Substitutions in a nanobody against a bacterial phosphohydrolase

The target is a bacterial phosphohydrolase: MTTQRFESALAYAHQVHQGQTRKGTGIPYIAHILGVAAIAMEYGADEDEAIGALLHDAAEDGGGEARLAEIRARFGDAVGDIVLGCSDSLVEDPEDKLPWRERKENYLAHVESATPSVCLVSAADKLHNVRAITRDLREHGDAVWERFQGRRDGTLWYYEAVAHALVRRYWSPLTRDLQREVDELLVLAES

The starting nanobody, numbered sequentially along the chain rather than by an antibody scheme: QLQLVESGGGLVQPGGSLRLSCEASGSTSGIYFMAWYRQAPGKQRELVAWIFDNGKTDYADSVKGRFTISRDNAKNTVYLQMNSLRPEDTAIYYCAARRLESFPPSNHWGKGTPVTVSS

Co-folded model of the target and the binder:
């Protein structure tokens, strides 16, 4: 996982997300990207999957179809397929995106036919996010939900649904850990 | 209405065994997994073991190898076989069920059955 190809993907991810922060925070977006790649590699990601993890938001967050084509040209179709499978929208203009709930429902439907590599990277992404939400809920209470378009109920629905879809699609240590941590979040949010 | 009724709790010596039962009745369709949780005094409720609708199971690290979850679909009953019990297993044990795509998502809880492990 330490080849020059991986280094190039890391540099590319940093450039694509430069100036971007995590929703409702000042945290550089690259922290999320690095966290997702680290989780993926800890659970046995190969190089394509690790690069897919680094780039999983690059097309969705910047450039859409044109960005995906560049990823395929630079890093290959295996990486491009992972990035595509992890994206719920490739439109460039935020005004042209489908409503939040519909985009999440479409993504859930696509998980049912996802490849093992897409499941690994997607589960790593969701696990990184669930850990952040759980920590913030413990430290700051219900104010955390104001950062999310789905609010409390929509956010909880989505993470429960996606964890269930992923663990059923690909029974692995990572998807099982995701399911467990989503369950902990749901119980914590009940109290 | 989905109803979950636990039984089988009690007092047991360290190293002993208990078998908990959770019978589900009423509106049982749509449940994608059932689980056992426990809550010791002053502690948060924690997941112990669960079984998915496809039969797969998983466990918290603290009970792995000692506890076994199983299901009897003909009786709509989920069991927790608890072996090699330790004082730290003392808690109220709750059965839970979760329906896919409930909005908002929530567990349906039983009333709990107390388990005490002491000399």
């Amino acid at each position: 996982m330490t080849t020059q190809r991986f280094e190039s993907a890391l540099a590319y991810a940093h450039q694509v997300h430069q100036g971007q922060t995590r929703k409702g925070t000042g945290i550089p977006y690259i922290a999320h990207i690095l966290g997702v790649a680290a989780i993926a590699m800890e659970y046995g990601a190969d190089e394509d999957e690790a690069i897919g993890a680094l780039l999983h938001d690059a097309a969705e967050d910047g450039g859409g179809e044109a960005r995906l084509a560049e990823i395929r040209a630079r890093f290959g179709d295996a990486v491009g397929d992972i990035v595509l499978g992890c994206s719920d929208s490739l439109v460039e203009d935020p005004e042209d995106k489908l409503p939040w709930r519909e985009r999440k429902e479409n993504y859930l439907a696509h998980v049912e036919s996802a490849t093992p590599s897409v499941c690994l990277v997607s589960a790593a992404d969701k696990l990184h996010n669930v850990r952040a939400i759980t920590r913030d809920l413990r430290e700051h209470g219900d104010a955390v939900w104001e950062r999310f378009q789905g609010r409390r109920d929509g956010t909880l629905w989505y993470y429960e649904a996606v964890a269930h879809a992923l663990v059923r699609r690909y029974w692995s240590p990572l998807t099982r850990d995701l399911q467990r941590e989503v369950d902990e979040l749901l119980v914590l949010a009940e109290s | 209405q989905l109803q979950l009724v636990e039984s089988g709790g009690g007092l047991v010596q360290p190293g002993g065994s208990l078998r908990l039962s959770c019978e589900a009745s009423g509106s049982t369709s749509g449940i994608y997994f059932m689980a056992w949780y426990r809550q010791a005094p002053g502690k948060q409720r924690e997941l112990v073991a669960w079984i998915f609708d496809n039969g797969k199971t998983d466990y918290a690290d603290s009970v792995k190898g000692r506890f076994t979850i199983s299901r009897d679909n003909a009786k709509n009953t989920v069991y927790l076989q608890m072996n090699s019990l330790r004082p730290e297993d003392t808690a109220i044990y709750y059965c839970a069920a979760r329906r896919l795509e409930s909005f908002p998502p929530s567990n349906h809880w039983g009333k709990g059955t107390p388990v005490t492990v002491s000399s």

All structures and effects on binding described here are computed predictions, not measurements.

The first variant carries F52R in the binder's CDR2, and the predicted effect on binding is a large loss. In the starting design, F52 rests against V167, W171 and Q179 of the target, a largely nonpolar patch that suits an aromatic ring. With arginine there, the binder cannot be placed on the target with confidence, so there are no reliable new contacts to compare. A likely explanation is that the substitution removes the ring's packing and puts a charge where it has no partner. F52 stays.

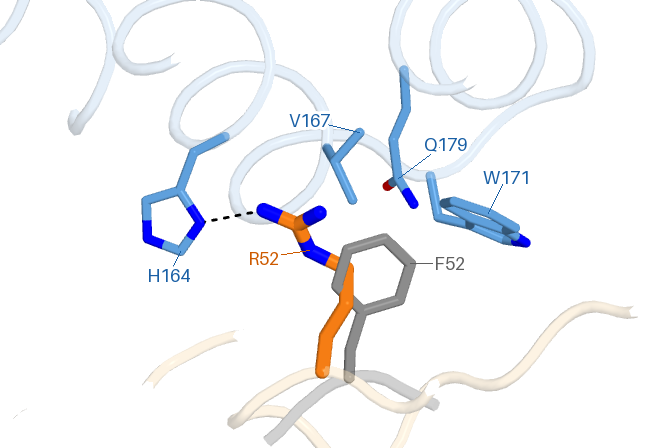
F52R near target residues H164, V167, W171 and Q179, with the old side chain in gray, the new one in orange and the target's residues in blue. Dashes in these pictures mark polar contacts in a single prediction; only those that persist from model to model count as bonds in the text.

Following N107Q, in CDR3, the target is expected to be bound far less well than by the starting design. The binder's N107 makes a backbone hydrogen bond to target E190, whereas the glutamine variant has no dependable binding mode. Glutamine keeps the amide and adds just one methylene group, and a backbone bond need not depend on the side chain, so the contacts do not readily explain a loss this large. The shorter side chain may help hold the loop in shape. N107 is kept.

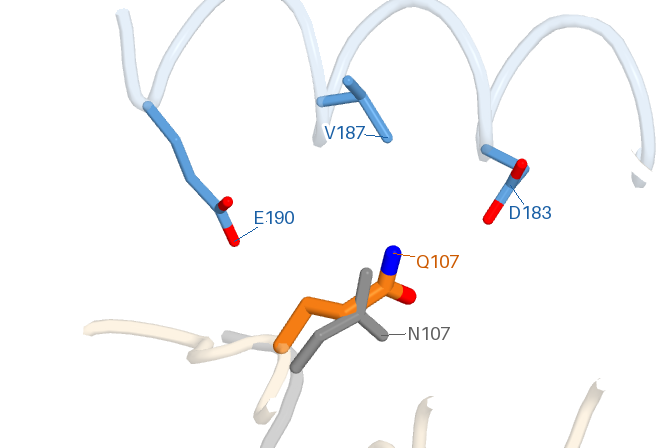
N107Q with target residues D183, V187 and E190.

Introduced into CDR3 of the starting design, P105F is a major setback for predicted binding. P105 nestles among L156, W157, E160 and L186 of the target, and with phenylalanine in its place the arrangement of the complex becomes uncertain. Proline is compact and also restricts the backbone. Phenylalanine is nonpolar too, but it is probably too bulky for this site and leaves the loop freer to move. The substitution is dropped.

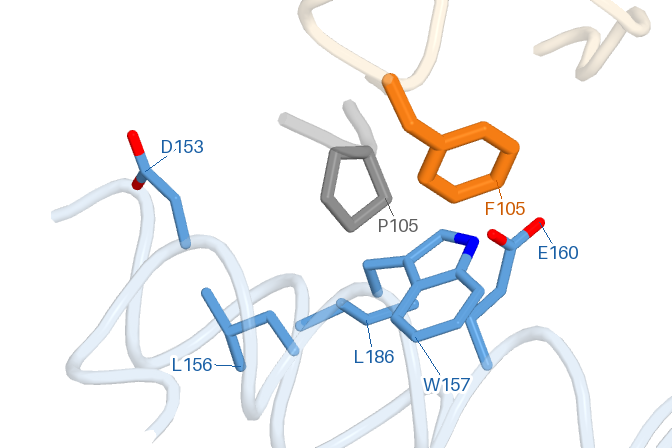
P105F, with the variant laid onto the earlier design's pose, among target residues D153, L156, W157, E160 and L186.

Modelled binding improves after F33Y, in CDR1. The binder's F33 only grazes target D183, while tyrosine lies against that aspartate and forms a hydrogen bond with it. The added hydroxyl is a good donor for a carboxylate, which plausibly accounts for the gain. Other contacts shift as well: binder W50 loses its packing with target R180, binder F52 loses its packing with target W171, and binder K64 is no longer close to the like charge of target R176. Relief of that repulsion may contribute. The F33Y variant becomes the best design so far, and the substitution is carried forward.

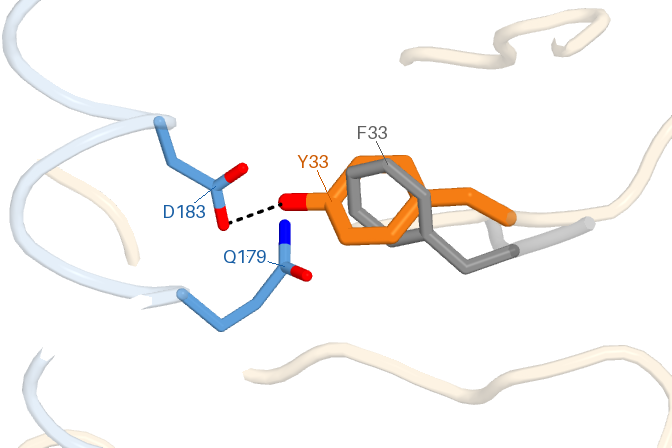
F33Y beside target residues Q179 and D183.

For S106Y, in CDR3, the prediction is essentially no change in binding relative to the best design so far. S106 has no consistent contact with the target, and the much larger tyrosine only brushes target E190. The position seems to have room for a ring but little for it to interact with. Serine is retained.

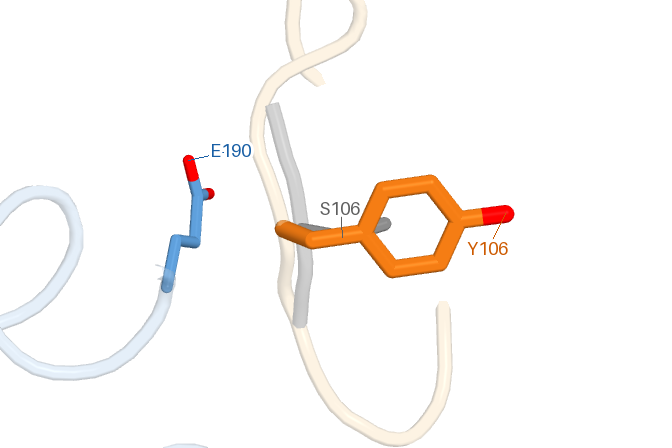
S106Y with target residue E190.

With K56G, in CDR2, the target is predicted to be bound less well than by the best design so far. The binder's K56 lies against target W171, and glycine leaves only a trace of that contact. Although lysine is usually thought of as a charge, its long hydrocarbon stem can pack well on an aromatic ring. Losing the side chain may explain the result, and glycine could also loosen the loop. K56 stays.

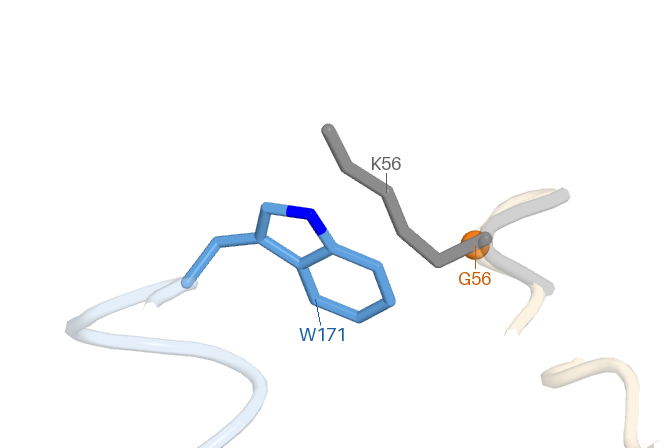
K56G next to target residue W171.

Introduced this time into the design that carries F33Y, P105F is a severe setback for computed binding. Proline still sits against target L156, W157, E160 and L186, and the phenylalanine variant again yields no trustworthy complex. The hydrogen bond gained in CDR1 apparently cannot make up for disturbing this part of CDR3, and the best design so far is unchanged.

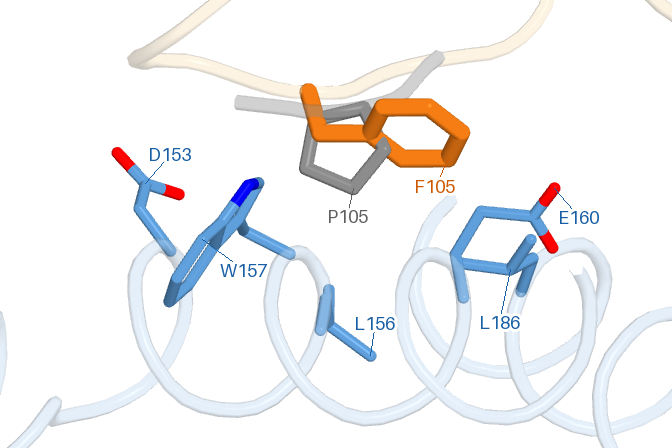
P105F with target residues D153, L156, W157, E160 and L186.

Predicted binding after F103W, in CDR3, remains comparable. In the best design so far, F103 contacts R101, D153, G154 and W157 of the target, and tryptophan meets the same residues. The site appears to accept either flat aromatic side chain, but the larger ring system finds no new partner. Phenylalanine is kept.

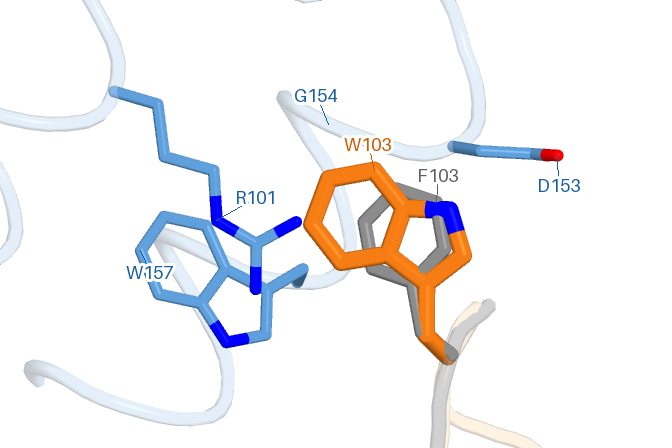
F103W among target residues R101, D153, G154 and W157.

The binding prediction for F103E is a loss. Glutamate forms a salt bridge with target R101 and still touches target W157, but it gives up the ring's packing against target D153 and G154. It also brings a negative charge into the neighborhood of D153. The ion pair seems to be worth less than the aromatic packing it replaces, which shows why a new contact has to be weighed against what is surrendered for it. The variant is set aside.

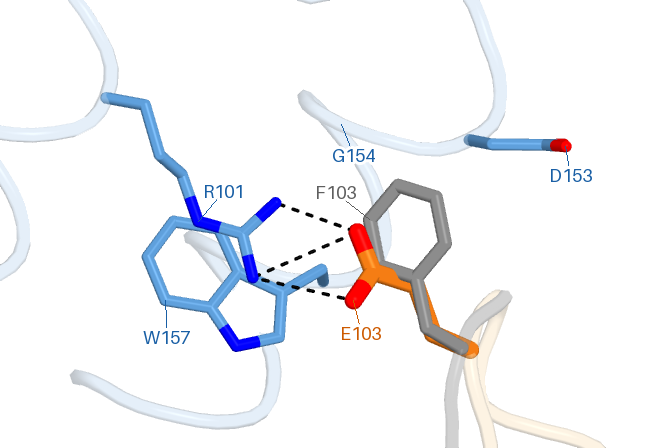
F103E among target residues R101, D153, G154 and W157.

Following P105N, the nanobody is expected to bind far more weakly than the best design so far. Proline's fit against target L156, W157, E160 and L186 gives way to a complex that cannot be modelled reliably. Asparagine is close to proline in size, so excess bulk cannot be the whole problem at this position. More likely the site needs proline's nonpolar ring, its hold on the backbone, or both. P105 remains.

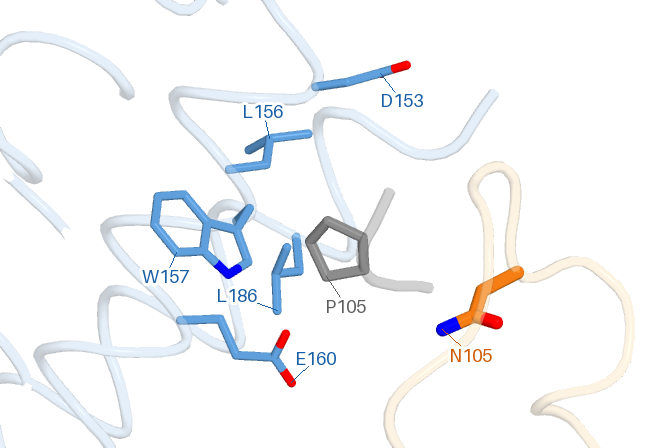
P105N, with the variant laid onto the earlier design's pose, among target residues D153, L156, W157, E160 and L186.

Placed in this binder, F103M is a setback for predicted binding. Methionine keeps contact with target D153 and W157 but no longer reaches target R101 or G154. It is hydrophobic, yet slimmer and more flexible than a ring. Taken with the tryptophan and glutamate variants, this suggests that binder position 103 benefits from a broad aromatic face and that nonpolar character alone is not enough. F103 stays.

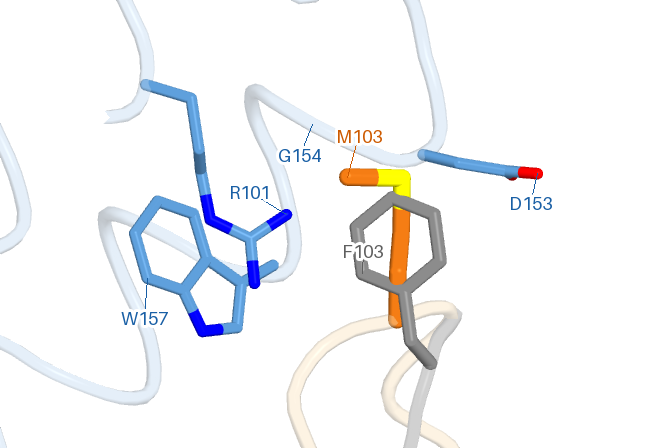
F103M with target residues R101, D153, G154 and W157.

Computed binding deteriorates sharply after P105H. Where proline tucks against target L156, W157, E160 and L186, histidine leaves the binder with no well-defined placement. A large nonpolar ring, a small amide and a polar ring all give the same result here. None of them shares proline's compact closure onto the backbone, so that feature is probably what matters. Proline is retained.

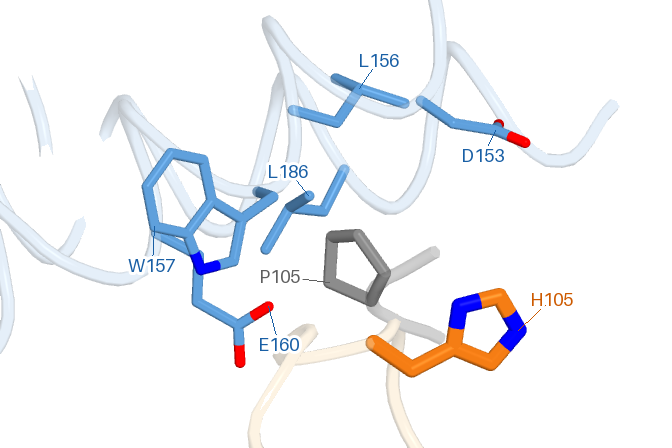
P105H with target residues D153, L156, W157, E160 and L186.

For K56S, the prediction is a large loss of binding. Serine, like lysine, makes contact with target W171. Elsewhere, binder Y59 gains a backbone hydrogen bond to target R180, and binder K64 moves back near the positive charge of target R176. That repulsion may play a part, but the contacts do not explain why serine fares so poorly when glycine, which hardly reaches W171, costs less. Both variants point to keeping lysine, and it stays.

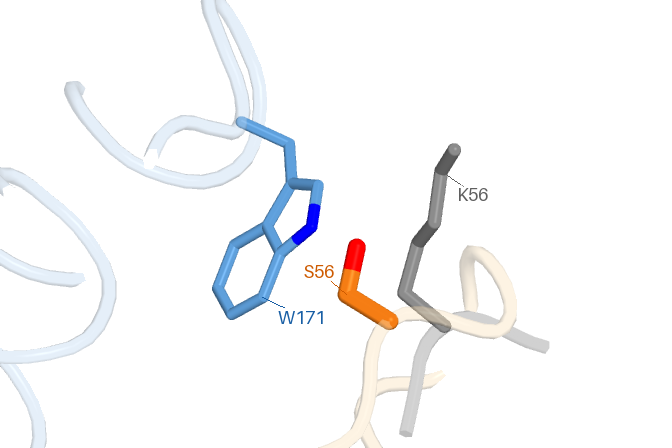
K56S next to target residue W171.

Following N54D, in CDR2, the target is predicted to be bound better than by the best design so far. The binder's N54 makes only glancing contact with target R168, whereas aspartate forms a salt bridge with it. The two side chains have nearly the same shape, so the gain probably comes from adding a complementary charge at little cost in packing. The neighboring binder residue D53 already pairs with the same arginine in the starting design. N54D joins F33Y in the best design so far.

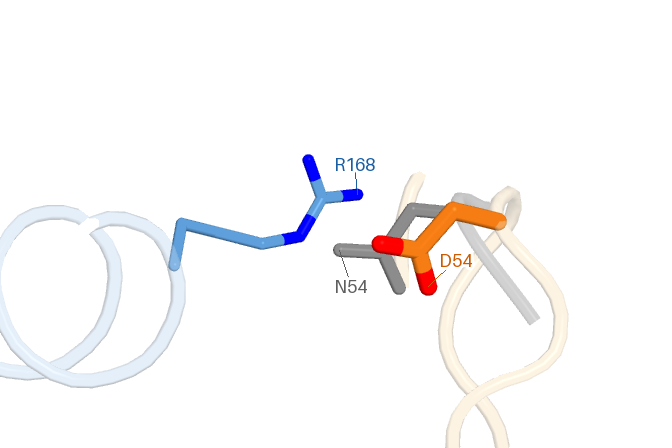
N54D beside target residue R168.

Introduced into that design, T57A is an improvement for modelled binding. This CDR2 residue only skims target W171, whether it is threonine or alanine, so its own contacts do not explain the gain. The differences lie elsewhere: binder K56 now packs against target V167, and binder R98, in CDR3, gains a salt bridge with target E160. Removing a branched side chain may let the binder settle a little differently on the target. T57A is carried forward with F33Y and N54D.

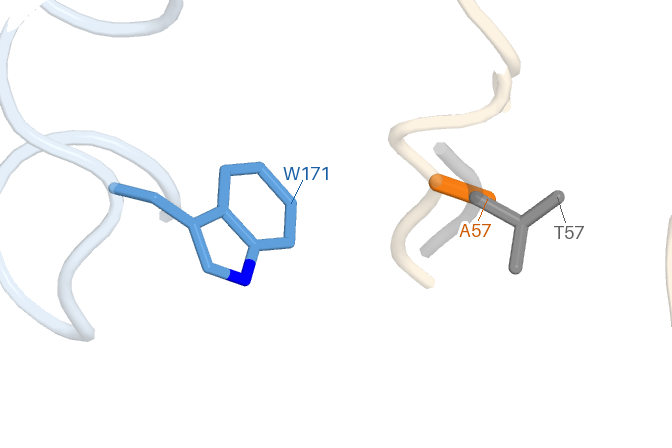
T57A with target residue W171.

Expected binding after R99K, in CDR3, stays about the same. R99 has no lasting contact with the target, and lysine makes only a marginal one with target E160. Exchanging one long, positive side chain for another at the edge of the interface probably leaves the target facing much the same surface. The substitution is not kept.

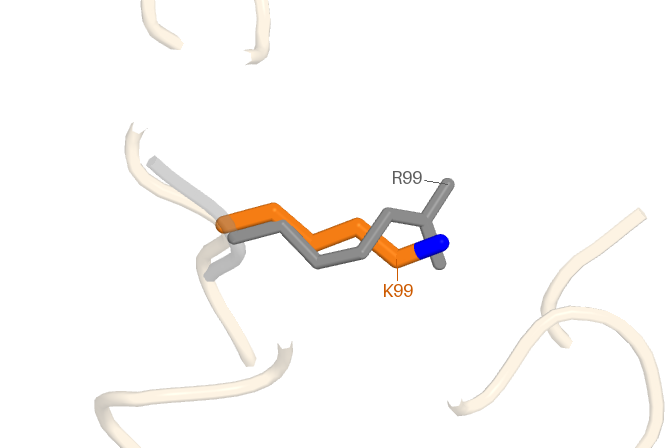
R99K, with no target residue close enough to be drawn.

The best design overall combines F33Y, N54D and T57A, and it is predicted to bind far better than the starting nanobody, with a confidently modelled interface.

Its sequence is: QLQLVESGGGLVQPGGSLRLSCEASGSTSGIYYMAWYRQAPGKQRELVAWIFDDGKADYADSVKGRFTISRDNAKNTVYLQMNSLRPEDTAIYYCAARRLESFPPSNHWGKGTPVTVSS

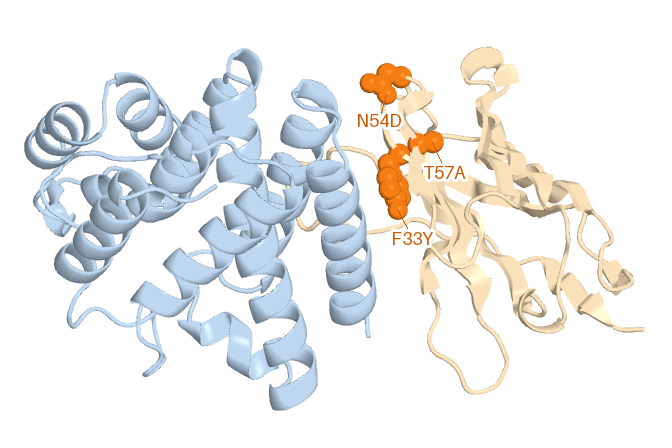
The whole final complex, with the target in pale blue, the binder in pale orange and the side chains that differ from the start as orange spheres.

On this mostly helical site, the predictions favor a binder with closely fitted nonpolar side chains at a few anchor positions. In CDR3, they call for proline at 105 against target L156, W157, E160 and L186, and for phenylalanine or tryptophan at 103 against target D153 and W157. In CDR2, they favor phenylalanine at 52, which in the final design meets target H164, V167, R168 and Q179, and lysine at 56, lying against target V167 and W171. Alanine is preferred to threonine at 57, apparently for its effect on other residues.

Around those anchors, the predictions favor polar groups matched to the target's charges: tyrosine at 33 to hydrogen bond with target D183, aspartate at 54 to pair with target R168, and asparagine at 107 facing target E190. The modelled interface also includes salt bridges from binder D53 to target R168, from binder D58 to target R176, and from binder R98 to target E160 and D183, along with hydrogen bonds from binder Y32 to target E160 and from binder W109 to target E190. No variant tests those positions, so their individual worth is unknown.

The predictions argue against replacing the binder's P105, putting arginine at 52, giving up the aromatic ring at 103, shortening K56 or lengthening N107. They show little to gain from the substitutions tried at 99 and 106, where the side chains scarcely reach the target.